The target is an HTH luxR-type domain-containing protein from Gammaproteobacteria.

Target sequence: MGNESQVITIEIIIEQYGAALWRLATTMEFDRTKCEDLYQNMLIAIWQALPKLREQIHLKAYIFRIARNRAISHLAYETNQQDKVTLDFDVPFDANPITELLVQKRQQQLLAAIQALPLGQREVIALYFEGFSYAEIAEVLQISENNVGVRISRAGSKLSEILLP

Starting nanobody, numbered sequentially along its chain: DVQLQESGGGLVQAGGSLRLSCAASGSINRFFSVGWWRQAPGKEREFVARILLREFPNLADSVKGRFTISIDSAENTLALQMNRLKPEDTAVYYCFADLDREYWGQGTQVTVSS

Folding the sequences together gives this model.
Amino acid sequence: MGNESQVITIEIIIEQYGAALWRLATTMEFDRTKCEDLYQNMLIAIWQALPKLREQIHLKAYIFRIARNRAISHLAYETNQQDKVTLDFDVPFDANPITELLVQKRQQQLLAAIQALPLGQREVIALYFEGFSYAEIAEVLQISENNVGVRISRAGSKLSEILLP
Amino acid sequence: DVQLQESGGGLVQAGGSLRLSCAASGSINRFFSVGWWRQAPGKEREFVARILLREFPNLADSVKGRFTISIDSAENTLALQMNRLKPEDTAVYYCFADLDREYWGQGTQVTVSS
């Protein structure tokens, strides 16, 4: 039924990978509004790459490489802009952080611990947690599988120190 | 040496349940993560579920709400409870553990008939 000439669309990618892409964005950007912007920019970049995506043997790795590259660009721009302007808004003083309302307490602890890691360890553990193999992570980040293993081991040690008694 | 032994696979009708178990040599709590991957014929091995640092489970989106992963420290086993099984869950299921490198069991067959 319906398998002839199925074309990869952004809607299919969002259905299959949208939740995982959102979780990747949350490991890179802690501010909810900026994280939503990052997520949208990831999807736009993936959408623009659709012709090349249809040529890929390793579709998942290619999608996440695009998203990861977008996250790196996002972090660079946010660092530069935060040095220039302090925004003063009237927000309710008693507003709870959205991350506490959206995630169980234990998962909030894990996310905060991941966000405290150096970037190289953070991106590896974020993909690892999503179920990427060492080979897939190596392909996404364009590093060796041995390097992936080393970074996972280091991330695991740091996470153990932060999260376990 | 790390040895992982799966059990609990079998044939079940769609909508049914199975519980997979994985016994580990040594303490199962020593691993950075433990979990399950599966491989259907002609497909790549895919992630099903893991527990990170014995406390932080994560499941693939395709099985969330149907599968539950747990560690029984007293029995020194990792379990995967699979409910509302579908024919697309048919695969060889591999126990997985990560410490200093990746360790894999030999796999157990799960077949879900329509």
């Amino acid at each position: 039924m319906g398998n002839e000439s199925q074309v990869i669309t952004i809607e299919i990618i969002i259905e299959q990978y949208g939740a995982a892409l959102w979780r990747l964005a949350t490991t890179m950007e802690f501010d909810r509004t900026k994280c939503e912007d990052l997520y949208q920019n990831m999807l736009i970049a993936i959408w623009q790459a659709l012709p090349k995506l249809r040529e890929q043997i390793h579709l998942k790795a290619y999608i996440f490489r695009i998203a990861r590259n977008r996250a790196i660009s996002h972090l660079a721009y946010e660092t530069n802009q935060q040095d220039k302007v302090t925004l003063d808004f009237d927000v309710p003083f008693d507003a709870n952080p959205i991350t506490e309302l959206l995630v169980q307490k234990r998962q909030q602890q894990l996310l905060a611990a991941i966000q405290a890691l150096p970037l190289g360890q953070r991106e590896v553990i974020a993909l690892y947690f999503e179920g990427f193999s060492y080979a897939e992570i190596a392909e996404v980040l364009q590093i060796s599988e041995n390097n992936v293993g080393v970074r996972i081991s280091r991330a695991g040690s740091k996470l153990s120190e932060i999260l376990l008694p | 040496d790390v040895q992982l032994q799966e059990s609990g696979g079998g044939l079940v009708q769609a909508g049914g349940s199975l519980r997979l178990s994985c016994a580990a040599s040594g303490s199962i709590n020593r691993f950075f993560s433990v979990g399950w991957w599966r491989q259907a014929p002609g497909k790549e091995r895919e992630f099903v579920a893991r527990i990170l640092l014995r406390e932080f489970p994560n499941l693939a989106d395709s099985v969330k709400g149907r599968f539950t992963i747990s560690i029984d420290s007293a029995e020194n086993t990792l379990a995967l409870q699979m409910n509302r099984l579908k024919p697309e869950d048919t695969a060889v299921y591999y126990c997985f553990a990560d410490l200093d490198r990746e360790y894999w069991g030999q796999g157990t067959q799960v077949t879900v008939s329509s």

All structures and binding effects here are computed predictions, not laboratory measurements.

## Round 1: D98P+D100N

With D98P+D100N, binding probably improves, and this variant becomes the template for further edits. In the binder's CDR3, Asp98 hydrogen-bonds to target Tyr128 and Tyr134, whereas Pro98 rests against both. Binder Asp100 has no steady partner, while Asn100 brushes the target around Ser153. A nonpolar ring may suit the tyrosines better than a carboxylate, though either edit could explain the gain.

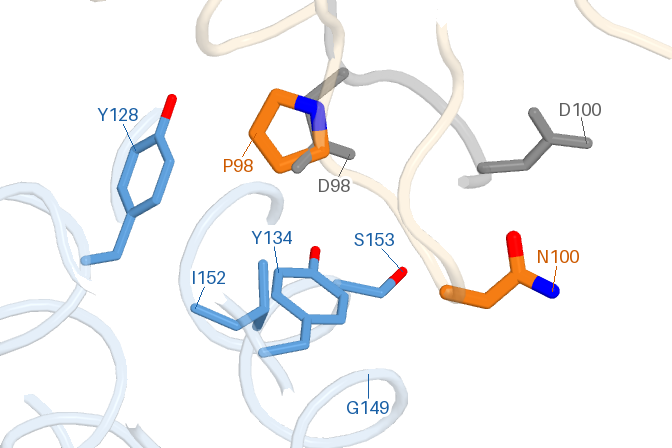
D98P+D100N, with old side chains in gray, new ones in orange, and target residues including Tyr128, Tyr134 and Ser153 in blue. Here and below, any dashes link polar atoms that lie close in one sampled model; the text goes by what most predictions agree on, which may be fewer bonds.

## Round 2: L52P+F56Y

Against the template, L52P+F56Y is predicted to bind far more weakly. In CDR2, Leu52 contacts target Leu110 and Phe129, and Phe56 contacts target Arg106 and Leu110. The variant cannot be placed reliably. Proline may distort the loop, or tyrosine's hydroxyl may fit this greasy patch poorly.

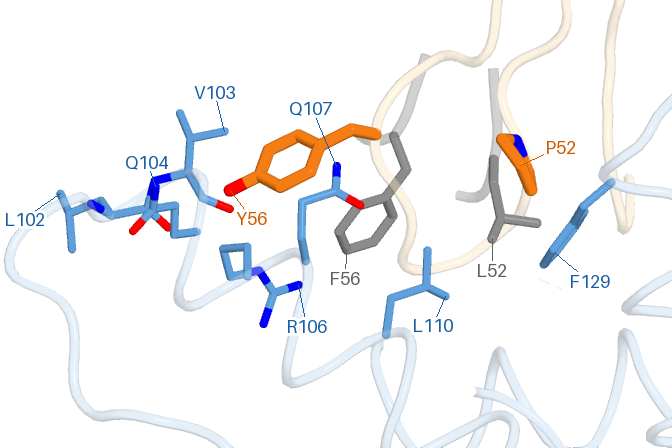
L52P+F56Y overlaid on the template's pose, near target Arg106, Leu110 and Phe129.

## Round 3: L99W+E102K

The L99W+E102K variant is expected to bind much worse. Both original CDR3 residues hydrogen-bond with target Tyr134, Leu99 through its own backbone. Binder Glu102 also lies near target Glu145, so lysine looks attractive, but no dependable binding arrangement emerges to show what either new side chain does.

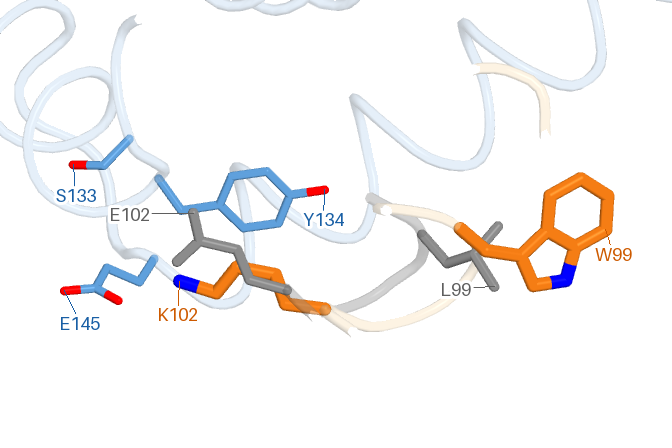
L99W+E102K overlaid on the template's pose, beside target Tyr134 and Glu145.

## Round 4: F32Y+E55R

With F32Y+E55R, binding probably deteriorates. CDR1's Phe32 sits against target Ile125, Ile152 and Gly156, while CDR2's Glu55 forms a salt bridge with target Arg106. The variant docks differently: Tyr32 meets target Leu110 and Phe129, and Arg55 hydrogen-bonds to target Tyr134. A hydroxyl in a nonpolar site, or the reversed charge, could disfavor the original orientation.

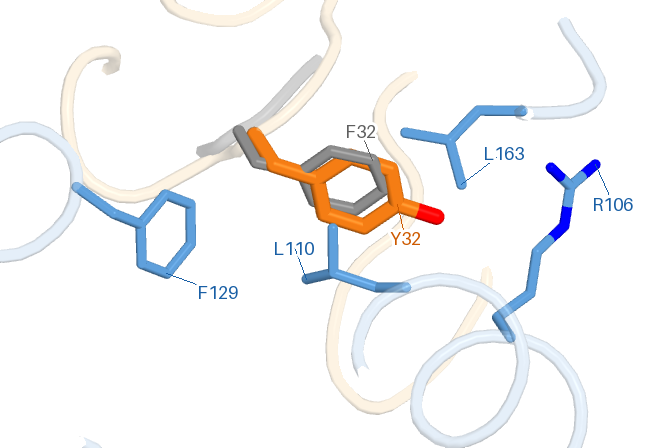
F32Y near target Leu110 and Phe129, with the template overlaid on the variant's pose.

## Round 5: N29S+L53A

Compared with the template, N29S+L53A has far weaker predicted binding, and its placement is uncertain. Asn29 in CDR1 has no consistent contact, but Leu53 in CDR2 leans on target Ser160, Leu163 and Leu164. Trimming that hydrophobic side chain is the likelier cause, although the edits are not tested separately.

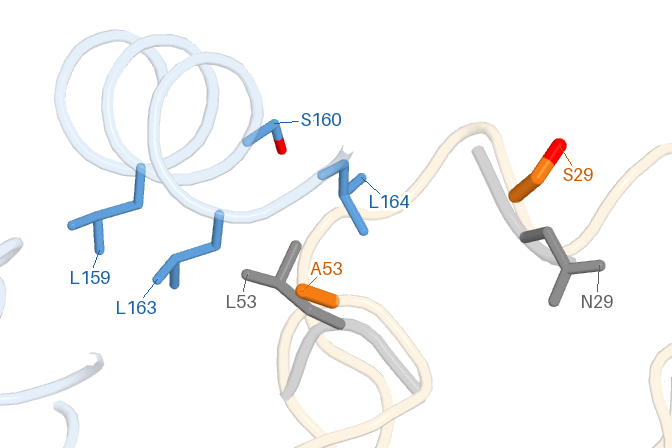
N29S+L53A, shown with target Leu159, Ser160, Leu163 and Leu164.

## Round 6: E55Y+P98W

The E55Y+P98W variant is predicted to bind much worse and finds no convincing fit. Binder Tyr55 lacks the charge to pair with target Arg106, and tryptophan may be too bulky for proline's place beside target Tyr128 and Tyr134.

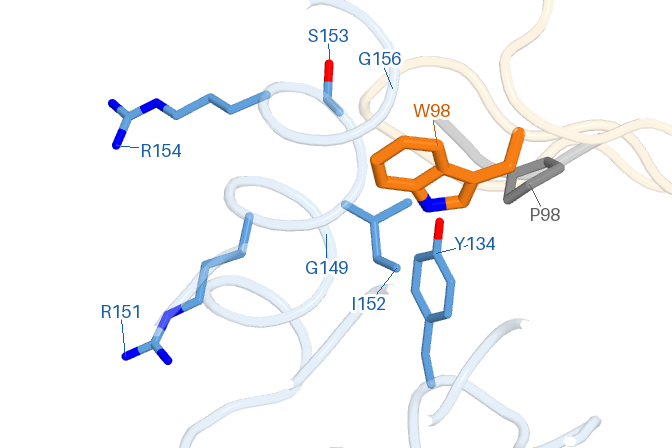
P98W overlaid on the template's pose, near target Tyr134, Ile152 and Ser153.

## Round 7: R54Y+N100Y

For R54Y+N100Y, binding probably weakens. The original residues only graze the target, whereas Tyr54 in CDR2 settles against target Leu164 and Tyr100 in CDR3 against target Val150 and Ser153. These fuller contacts do not explain the decline.

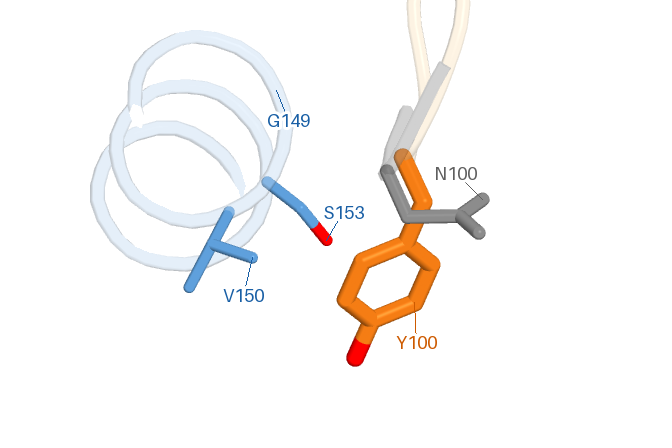
N100Y beside target Gly149, Val150 and Ser153.

## Round 8: L53P+F56H

Next to the template, L53P+F56H is expected to bind far more weakly. Binder Leu53 and Phe56 normally cover target Leu163, Leu164 and Leu110. Proline constrains the backbone and histidine is more polar than phenylalanine, so both could disrupt that cover, but the modelled complex is too uncertain to tell.

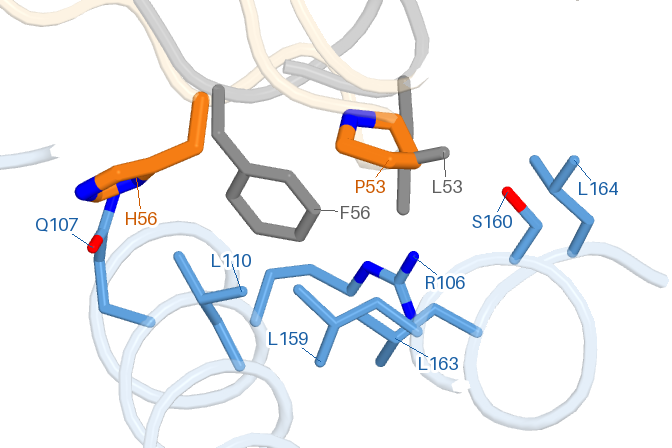
L53P+F56H overlaid on the template's pose, near target Leu110, Leu163 and Leu164.

## Round 9: R50T+L52Y

The R50T+L52Y variant binds much worse in the predictions. CDR2's Arg50 hydrogen-bonds to target Tyr128 and Phe129, while the shorter Thr50 scarcely reaches Tyr128. Binder Tyr52 contacts both aromatics and bonds to the Phe129 backbone, but gives up leucine's contact with target Leu110. Either edit could be responsible.

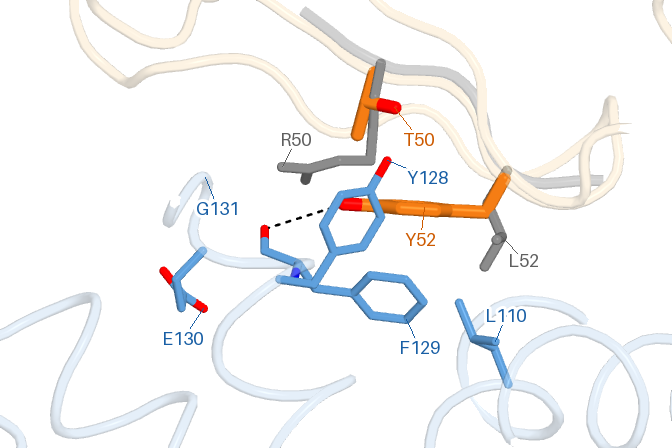
R50T+L52Y with target Leu110, Tyr128 and Phe129.

## Round 10: F56P+F96L

With F56P+F96L, binding probably deteriorates sharply. Binder Pro56 keeps contact with target Arg106 but trades Leu110 for Val103. In CDR3, Leu96 touches target Tyr128, as phenylalanine does. The binder also loses Glu55's salt bridge and Ser33's hydrogen bond to target Tyr128, suggesting that the disturbance spreads beyond the edited sites.

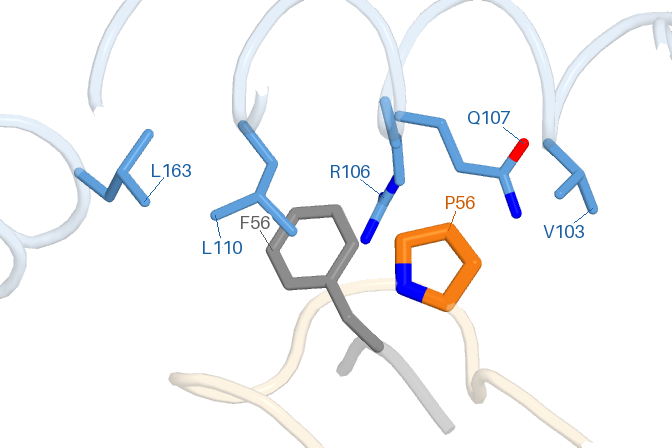
F56P near target Val103, Arg106 and Leu110.

## Round 11: R50P+R54K

R50P+R54K and the template are predicted to bind about equally, so the template stays. Binder Pro50 still touches target Tyr128 but loses arginine's hydrogen bonds, and Lys54 drops a faint contact with target Leu164. New contacts, including a backbone hydrogen bond from binder Asn100 to target Ser153, may compensate. Losing Arg50's bonds therefore seems insufficient to explain round 9.

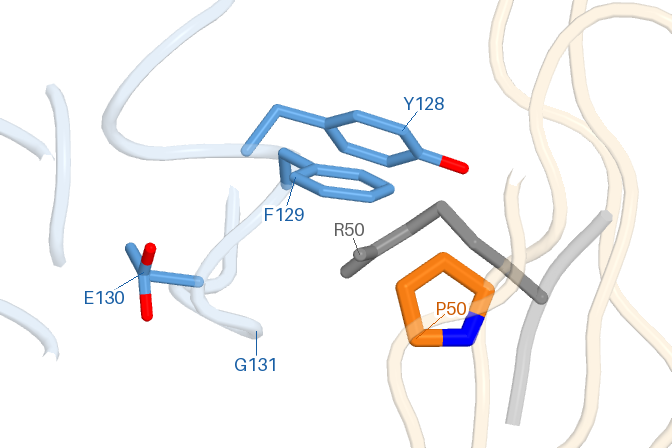
R50P beside target Tyr128 and Phe129.

## Round 12: L53F+N100P

The L53F+N100P variant is expected to bind much worse, with no well-defined position on the target. Phenylalanine keeps binder position 53 hydrophobic, but its flat ring may fit poorly against target Leu163 and Leu164. Alternatively, proline may bend CDR3 where Asn100 skims the target.

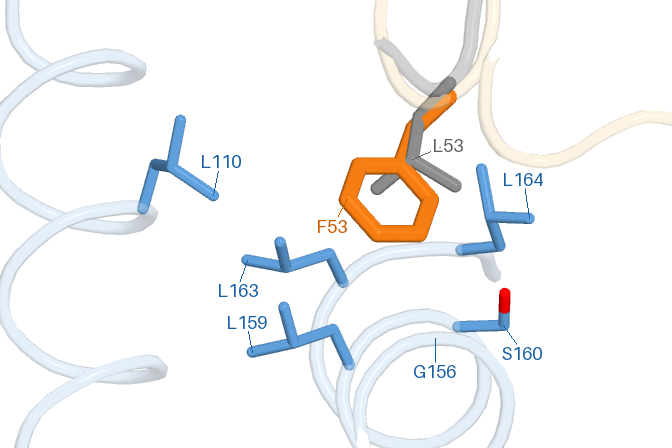
L53F near target Leu159, Leu163 and Leu164.

## Round 13: L99Y+E102D

For L99Y+E102D, binding probably declines. The backbone hydrogen bond at binder position 99 moves from target Tyr134 to Ser153, while the shorter Asp102 still bonds to Tyr134. Binder Trp37, Arg50 and Leu52 lose contacts too, so rearranging CDR3 may loosen the wider interface.

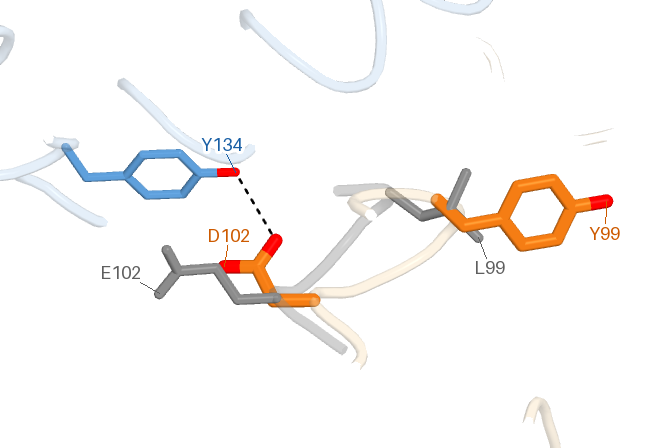
L99Y+E102D beside target Tyr134, with the template overlaid on the variant's pose.

## Round 14: P98L+N100G

Set against the template, P98L+N100G has weaker predicted binding. Binder Leu98 keeps target Tyr128 but loses Tyr134, and Gly100 only grazes target Ser153. Binder Leu99 also loses its hydrogen bond to Tyr134. Removing proline and adding glycine both increase flexibility, which may leave CDR3 less well positioned.

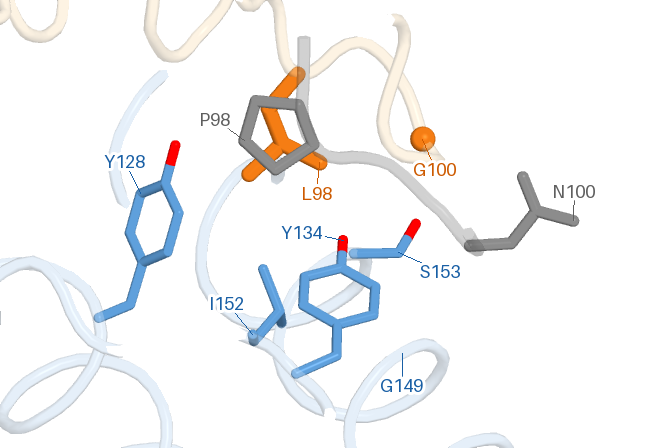
P98L+N100G with target Tyr128, Tyr134 and Ser153.

## Round 15: S33L+F56V

The S33L+F56V variant is predicted to bind much worse and cannot be docked with confidence. In CDR1, leucine lacks the hydroxyl that Ser33 can offer target Tyr128. In CDR2, valine has less reach than Phe56 toward target Arg106 and Leu110. Either loss could matter.

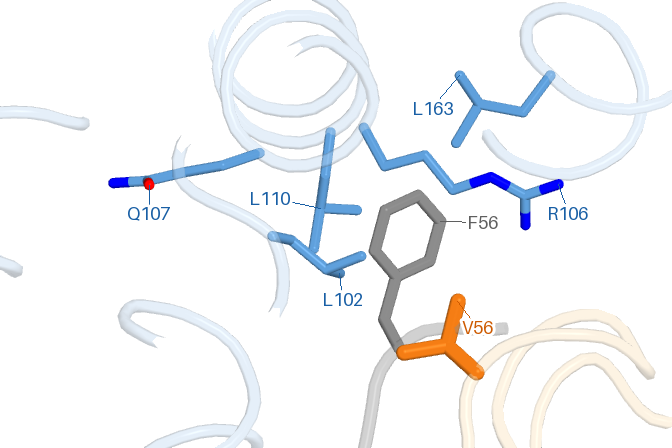
F56V near target Arg106, Gln107 and Leu110.

## Round 16: F32W+E102Q

With F32W+E102Q, binding probably improves, and both edits join the template. Binder Trp32 keeps phenylalanine's contacts with target Ile125, Ile152 and Gly156 and adds Tyr128, plausibly filling the site better. Binder Gln102 stays against target Tyr134, losing a hydrogen bond but shedding the negative charge near target Glu145. That close pairing of like charges also disappears in rounds 7 and 11 without a gain, so its role is uncertain, and neither edit can take sole credit.

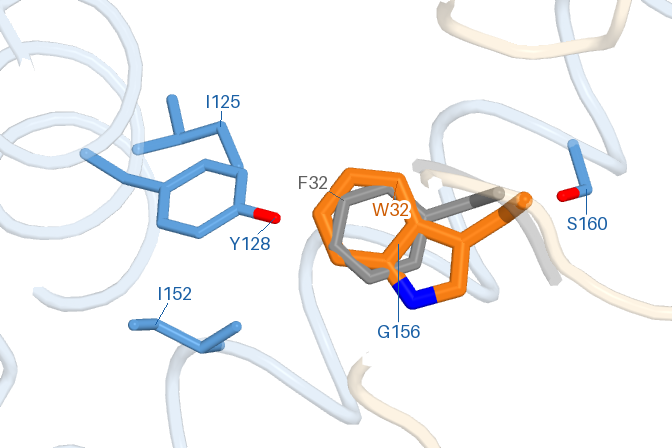
F32W among target Ile125, Tyr128, Ile152 and Gly156.

## Round 17: S33Q+R50V

Against the updated template, S33Q+R50V is expected to bind far more weakly. Binder Ser33 and Arg50 both touch and hydrogen-bond to target Tyr128. Glutamine may crowd that spot, or branched valine may fit poorly, but there is no trustworthy placement to check.

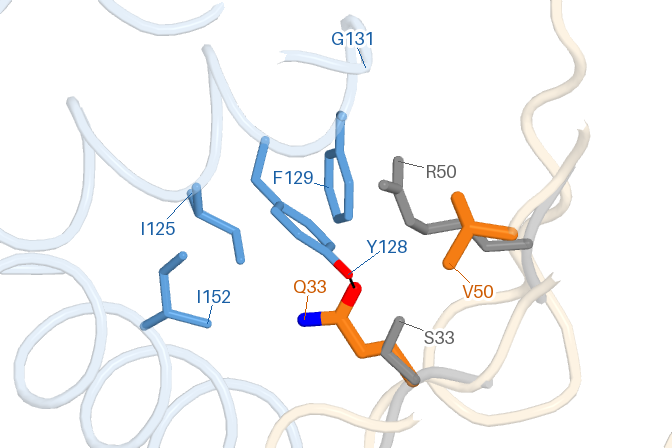
S33Q+R50V with target Ile125, Tyr128 and Phe129.

## What this target wants

The best design comes from round 16 and carries F32W+D98P+D100N+E102Q. It is predicted to bind far better than the start, with moderate confidence in its interface.

Final sequence: DVQLQESGGGLVQAGGSLRLSCAASGSINRFWSVGWWRQAPGKEREFVARILLREFPNLADSVKGRFTISIDSAENTLALQMNRLKPEDTAVYYCFAPLNRQYWGQGTQVTVSS

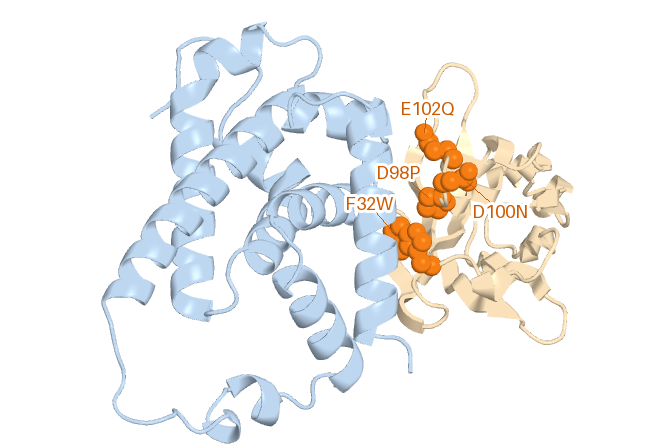
The final complex, with the target in pale blue, the binder in pale orange, and the F32W+D98P+D100N+E102Q side chains as orange spheres.

The predictions favor a binder built around target Tyr128. That means a large hydrophobic aromatic at binder position 32, also reaching target Ile125 and Ile152, and a small hydrogen-bonding serine at 33.

In CDR2, they favor keeping Leu52, Leu53 and Phe56 over the target's leucines and Phe129, with acidic Glu55 facing target Arg106. Arg50's hydrogen bonds appear replaceable in at least one setting. In CDR3, they favor less negative charge near target Tyr134, using rigid Pro98 and neutral amides at 100 and 102.

They disfavor prolines at binder positions 52, 53 and 56, smaller side chains at those sites, and bulky aromatics at 98 through 100. Because every round pairs its edits, these single-position preferences remain inferences.